# Designing a minibinder against a Knr4/Smi1-like protein

The target is a Knr4/Smi1-like domain-containing protein from Pseudomonadota.

Target sequence: MLVGLMKMLPPPDSPAYPNPDWARVENDHGIRLPADYKAFIERFGAGCIDDFLWVIDPFSSSRDLNFDKGDYFRESYAVMKAEFPSDYPRPGYPAEGAFWPWGFTENGETLVWIVKGEPDSWSVALHSVDQGEEYLIACGCIELLCKLFRREIHSCILPEGFPSARGVPYRFVPFK

Starting binder sequence: MSRREARLRVFARTFAMLVMRRLDVDDGEVSLRSDEDAEYVELRLPDGSTFREIIRSRRRRRR

Modelled complex:
Amino acid sequence: MLVGLMKMLPPPDSPAYPNPDWARVENDHGIRLPADYKAFIERFGAGCIDDFLWVIDPFSSSRDLNFDKGDYFRESYAVMKAEFPSDYPRPGYPAEGAFWPWGFTENGETLVWIVKGEPDSWSVALHSVDQGEEYLIACGCIELLCKLFRREIHSCILPEGFPSARGVPYRFVPFK
Amino acid sequence: MSRREARLRVFARTFAMLVMRRLDVDDGEVSLRSDEDAEYVELRLPDGSTFREIIRSRRRRRR
């Protein structure tokens, strides 16, 4: 999957994190993470995809790009759930079937895992900006990115202007 | 008021609450705004600082 993605989204000249401490990240946050996500972060690091989409990078010092950003989306969901429980049915992490954010857009839509079973078997979903709409996809996060670039996802959640009309290859602009 | 409008009001308050908590302030004003590109919530502080969260982008548009 990552090699196929890199044909459509050329990575930086060298790996962003050649020897990252995933054990520390996982222990500090109480989560085991999928292998495809780890491979993406190790190669690309934080950066903007097609001037629109960001993958959350737990090694970034920016709270707007690391798991603090994911925590914001989880906290927002919990507040909305308290007011509108039928519109926000997912439980809070670590309950099975909870969501965990791994990406977001310039508009504030989020890309999440549905935490059910082993990390490498997690499905993904798109959440609307207020998180009250969910579009579920039975694939991993890197496969979702490939499907988005191939225009195989037909959801009302993301704007039709993504991916951009320029086509393959799409641009990745690293964030330091 | 409609259910969508009720959700947007709570979402706007939630955004403002979380941002102000991060900044350790309590004197911001929140508003729901719209322009040709988006609907968004805006938090404005007394010093003129603003923070925005887009609620809905116009489909088929690029900025």

All structures and outcomes here are computed predictions, and none has been tested in the laboratory.

## Helix 1 and its surroundings

What does Leu23Lys, in the binder's first helix, do to the starting design? It gives a poorer predicted binder. Neither side chain makes steady contact with the target, so the cause may be indirect: the pose shifts, and binder Arg22 loses its salt bridge to target Asp64. The starting design remains the template, the best design so far, on which each trial is built.

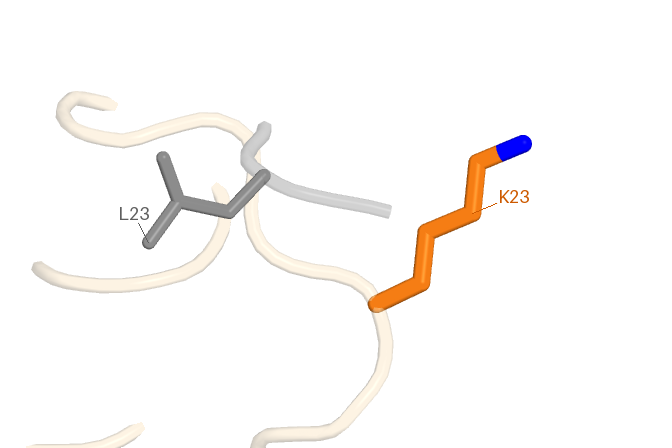
Leu23Lys, with the old binder laid onto the new pose and no target residue close enough to draw; close-ups show old side chains in gray, new ones in orange and target residues in blue. Throughout, dashed lines are the polar contacts of just the one model drawn; a bond that most other predictions lack is treated as absent in the text.

How does Val10Phe, in the same helix, compare? Predicted binding is about the same. Valine rests against target Met80, Glu83 and Phe84, and the larger ring also reaches Val79. This mostly nonpolar patch seems to accept either size, and the template keeps valine.

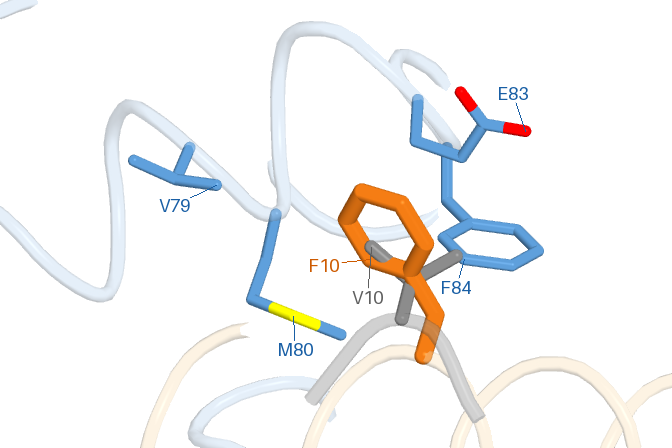
Val10Phe with target Val79, Met80, Glu83 and Phe84.

What happens with Arg7Ile/Glu53Val/Arg59Lys, spanning helix 1, strand 3 and the C-terminal loop? The calculation strongly disfavors it and cannot place the binder reliably. In the template, Arg7 forms salt bridges with target Asp87 and Asp130, Glu53 only grazes the target, and Arg59 pairs with target Glu160. Isoleucine cannot replace Arg7's charge, a plausible cause, though this trial does not separate the substitutions.

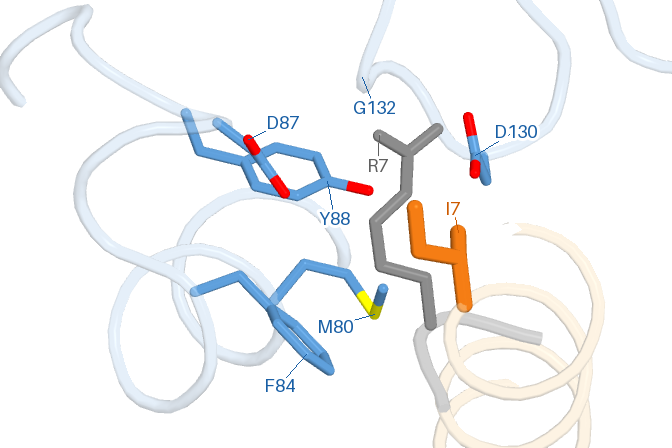
Arg7Ile, laid onto the earlier pose, with target residues including Phe84, Asp87 and Asp130.

Does a longer side chain, Ala6Arg, matter in helix 1? The calculation is essentially indifferent. Arginine leans on target Phe84 just as alanine does and finds no new partner, so the template is unchanged.

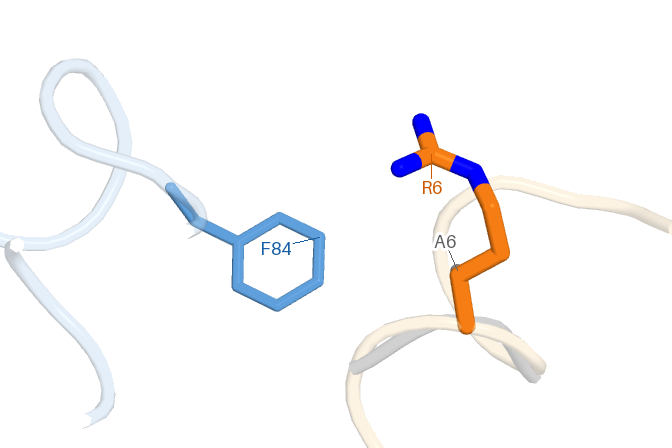
Ala6Arg with target Phe84.

How does Arg3Leu/Arg7Asp/Arg22Leu, all in helix 1, fare? It is expected to be a much weaker binder, with no dependable pose. The template's Arg3 hydrogen-bonds to target Ser86 and pairs with Asp87, while its Arg22 pairs with target Asp64. Removing these charges and putting aspartate where Arg7 meets target Asp87 and Asp130 probably spoils the electrostatic match, although each substitution's share is unknown.

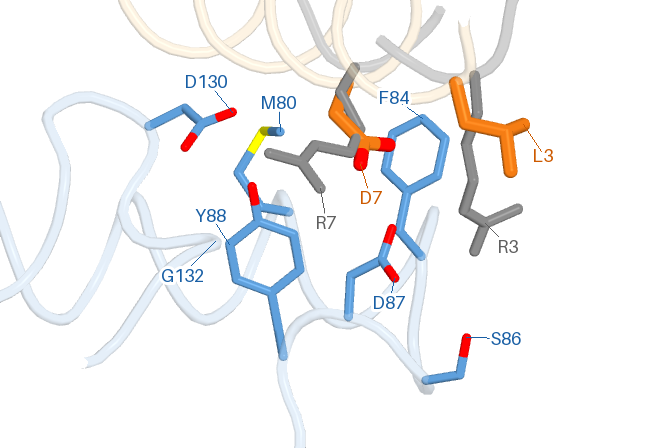
Arg7Asp and Arg3Leu, laid onto the earlier pose, with target residues including Ser86, Asp87 and Asp130.

## The helix face and the C-terminal loop

What comes of Ala6Arg/Val10Phe/Arg60Trp? This combination is a better predicted binder and becomes the template. Arg6 and Phe10 make the contacts they make singly. In the loop, Trp60 trades arginine's salt bridge with target Glu160 for packing against target Phe52, Pro159 and Gly161, a surface suited to a broad ring. Since the helix substitutions are each neutral alone, tryptophan is a likely contributor, but it is not tested separately and the three may cooperate.

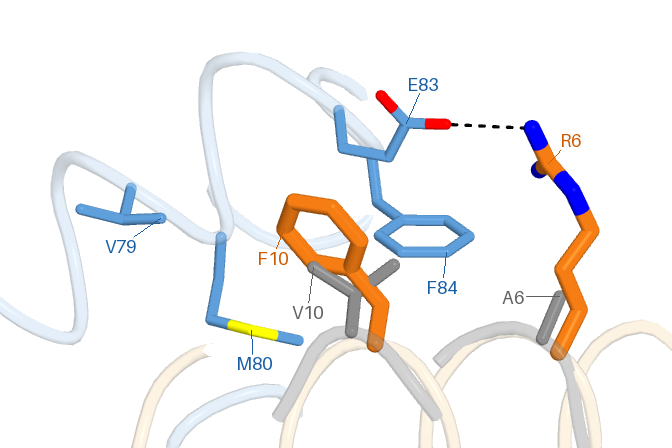
Val10Phe and Ala6Arg with target Val79, Met80, Glu83 and Phe84.

What is the effect of Arg3Lys/Leu8Phe/Leu18Arg in helix 1? It is predicted to diminish binding sharply. Lys3 keeps the salt bridge to target Asp87 but drops the hydrogen bond to Ser86, and Phe8 presses on target Asp130, which leucine only brushes. Arg18 retains leucine's contacts with target Tyr72, Glu75 and Ser76 and adds hydrogen bonds. Yet the pose shifts, and binder Arg7 loses its salt bridge to Asp130. New hydrogen bonds do not guarantee a gain, and no single substitution can be blamed.

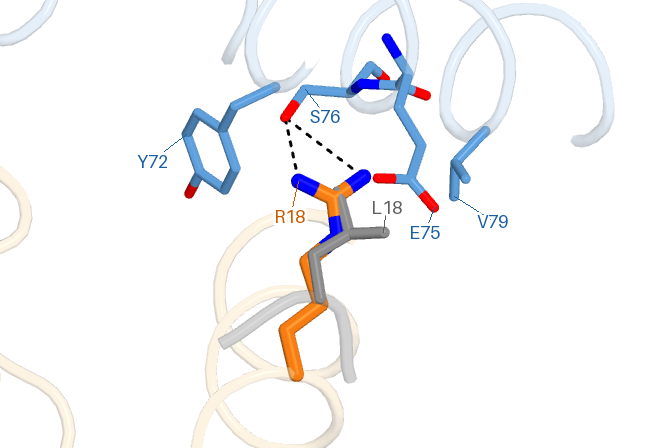
Leu18Arg with target Tyr72, Glu75, Ser76 and Val79.

What about Phe11Ile, midway along the helix? The result is a far poorer predicted binder. Phenylalanine lies against target Met80, Val129 and Asp130, whereas isoleucine misses Val129 and the pose moves. Both are hydrophobic, so the size and shape of the ring probably matter.

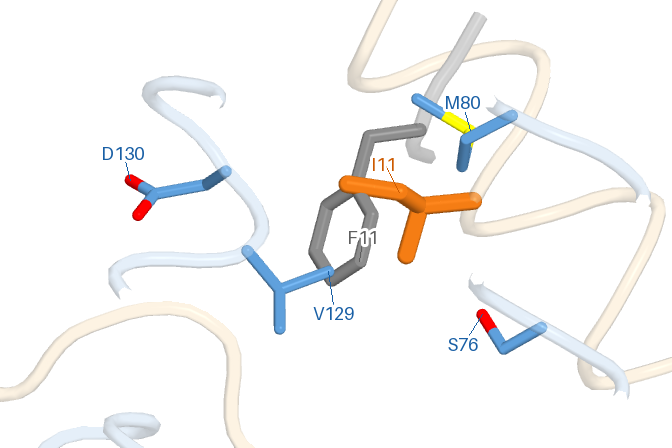
Phe11Ile with target Ser76, Met80, Val129 and Asp130.

## Strand 3, helix 1 and a nearby loop

How does Glu53Asp, in strand 3, affect the design? Expected binding hardly changes. The shorter acid exchanges packing on target Val129 for a hydrogen bond to target Tyr72, apparently an even trade. The template retains glutamate.

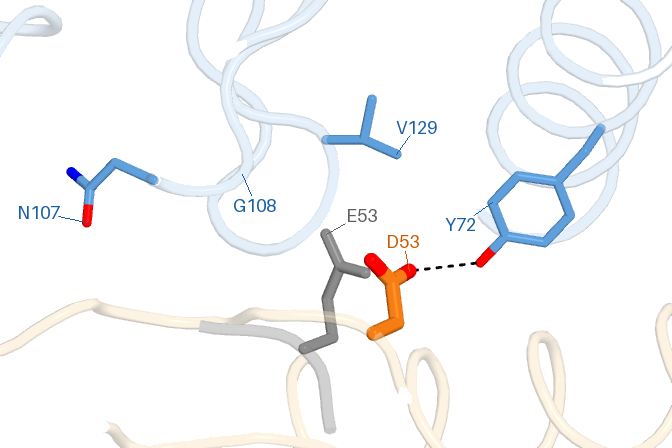
Glu53Asp with target Tyr72, Asn107, Gly108 and Val129.

Where does Arg3Tyr/Phe11His/Leu18His leave the design? It is heavily disfavored by the calculation. Tyr3 touches target Phe84 and hydrogen-bonds to Asp87, but gives up arginine's salt bridge. His11 holds only target Met80, losing Val129 and Asp130, and His18 holds only target Tyr72. The thinner packing fits the result of Phe11Ile, though all three substitutions may contribute.

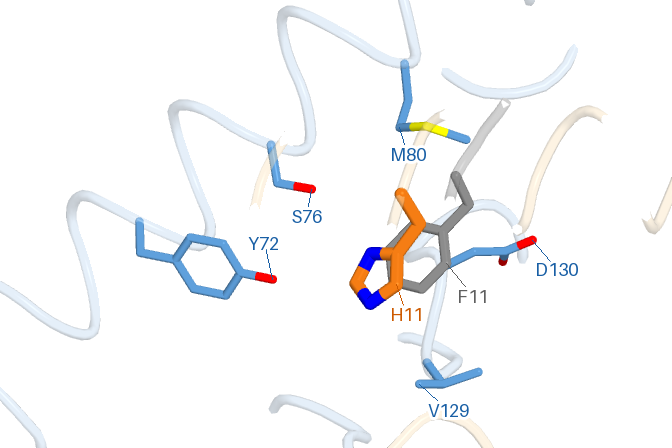
Phe11His with target residues including Met80, Val129 and Asp130.

What does Asp24Gly, in the loop after helix 1, achieve? It is predicted to boost binding and is carried into the template. Neither residue touches the target steadily, so direct contacts offer no explanation. Glycine may ease the turn, or removing a negative charge may suit this acidic target. Elsewhere, binder Phe15 gains contact with target Tyr72, and binder Arg7 swaps its salt bridge with target Asp130 for a hydrogen bond to that residue's backbone.

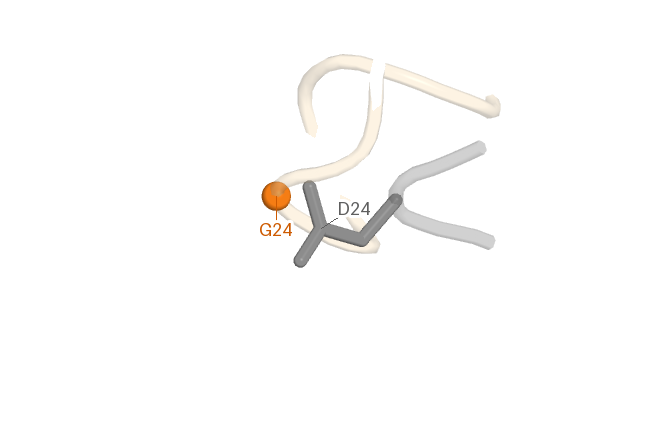
Asp24Gly, with no target residue near enough to draw.

How does Arg6Leu, back in helix 1, perform? It is expected to be a weaker binder. Both side chains lie against target Phe84, so that contact does not account for the difference. Farther away, binder Trp60 loses target Phe162 and binder Arg62 loses its salt bridge to target Glu133.

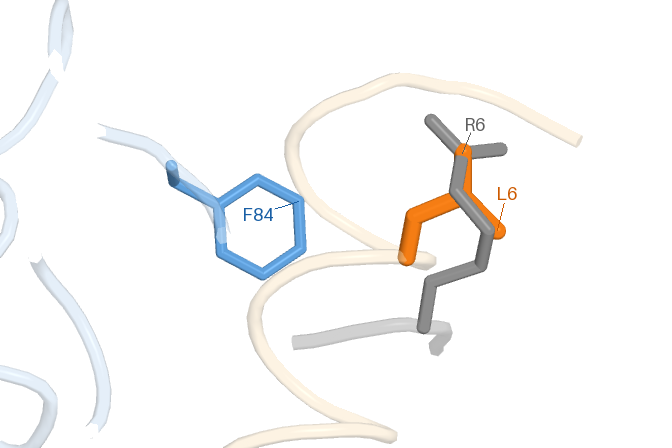
Arg6Leu with target Phe84.

What follows from Leu18Ser, later in that helix? Predicted binding diminishes greatly. Leucine covers target Tyr72, Glu75 and Ser76, while small, polar serine reaches only Tyr72. Binder Met17 also loses contact with target Val79. The site seems to need nonpolar bulk, which is consistent with the combinations containing arginine or histidine here.

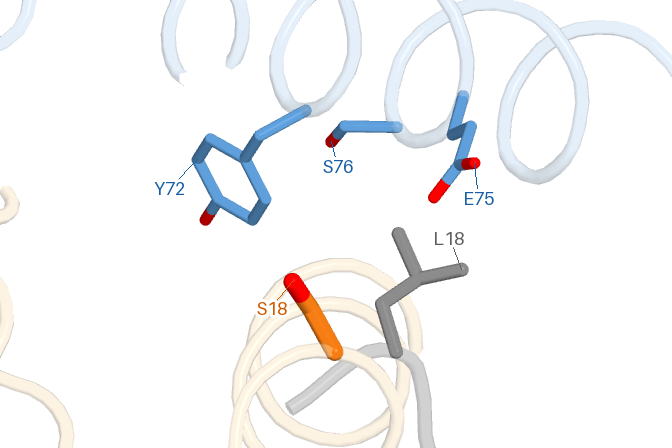
Leu18Ser with target Tyr72, Glu75 and Ser76.

And if the substitution is Arg6Glu? The calculation disfavors it. Glutamate still touches target Phe84, but the pose shifts and binder Phe15 leaves target Tyr72. Positive charge at position 6 may help this template approach an acidic surface. That inference is tentative, because alanine and arginine are about equal in the starting design.

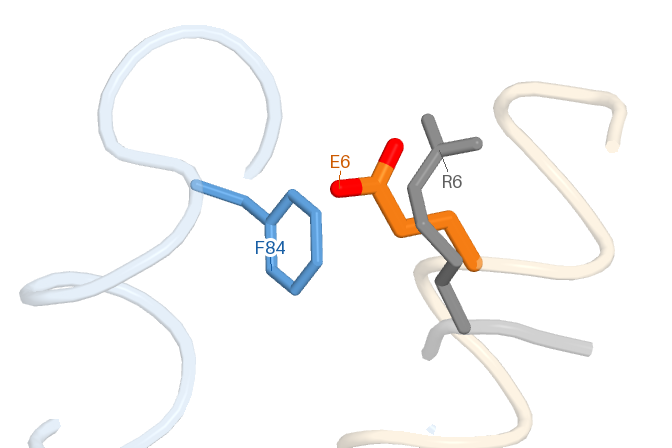
Arg6Glu with target Phe84.

## The C-terminal loop

What does Arg62Glu do in the binder's tail? It makes a poorer predicted binder. Arginine pairs with target Glu133, hydrogen-bonds to the backbone of Cys156 and rests on Ile157. Glutamate loses all this and merely skims target Ala165, probably because the acidic neighborhood repels it.

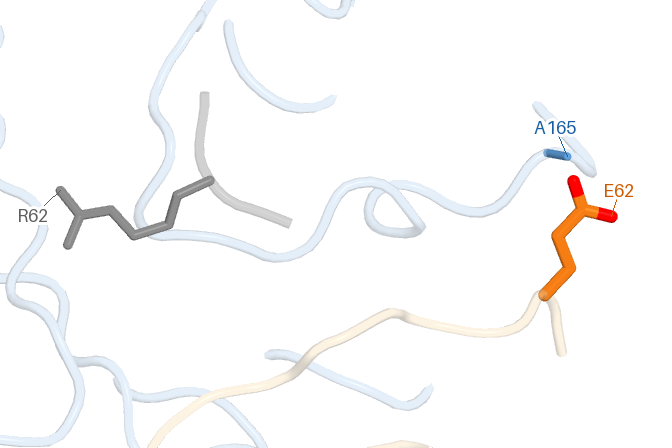
Arg62Glu, with the old binder laid onto the new pose, and target Ala165.

How does the neighboring Arg61Pro turn out? It is expected to be a stronger binder and becomes the template. Arg61 makes a backbone hydrogen bond with target Glu160, while proline only lightly touches target Pro159 and Glu160, so its contacts do not explain the gain. Proline may stiffen the tail and help position binder Trp60 and Arg62.

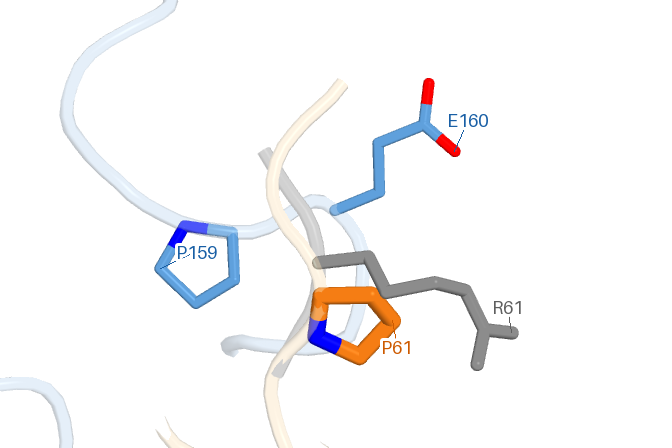
Arg61Pro with target Pro159 and Glu160.

## What the target wants

The best design carries Ala6Arg/Val10Phe/Asp24Gly/Arg60Trp/Arg61Pro. It is a far better predicted binder than the starting design, with a confidently modelled interface.

Final binder sequence: MSRRERRLRFFARTFAMLVMRRLGVDDGEVSLRSDEDAEYVELRLPDGSTFREIIRSRRWPRR

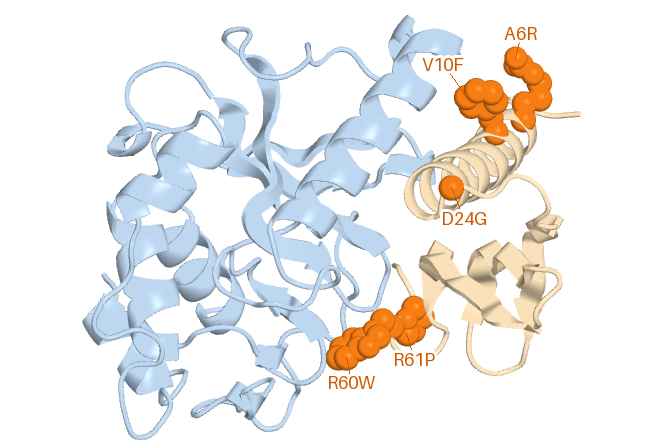
The final complex, with the target pale blue, the binder pale orange and side chains that differ from the start as orange spheres.

The predictions favor a nonpolar face on binder helix 1. The clearest needs are a large aromatic ring at position 11, against target Met80 and Val129, and leucine's bulk at 18, against target Tyr72, Glu75 and Ser76. Position 10 accepts valine or phenylalanine. Arginines at 3 and 7 meet target Asp87 and appear worth keeping, although they are only ever replaced in combinations. At 6, arginine is favored over leucine or glutamate.

Beyond the helix, position 53 tolerates either acid. The calculations favor a tail with tryptophan at 60, near target Phe52, Pro159 and Phe162, followed by proline at 61 and arginine at 62, which pairs with target Glu109 in the final model. Glycine at 24 is favored despite having no steady target contact.

The changes to avoid, according to these predictions, are smaller or more polar side chains at 11 and 18, glutamate at 6 or 62, lysine at 23, and stripping the helix of the arginines that face the target's acidic residues.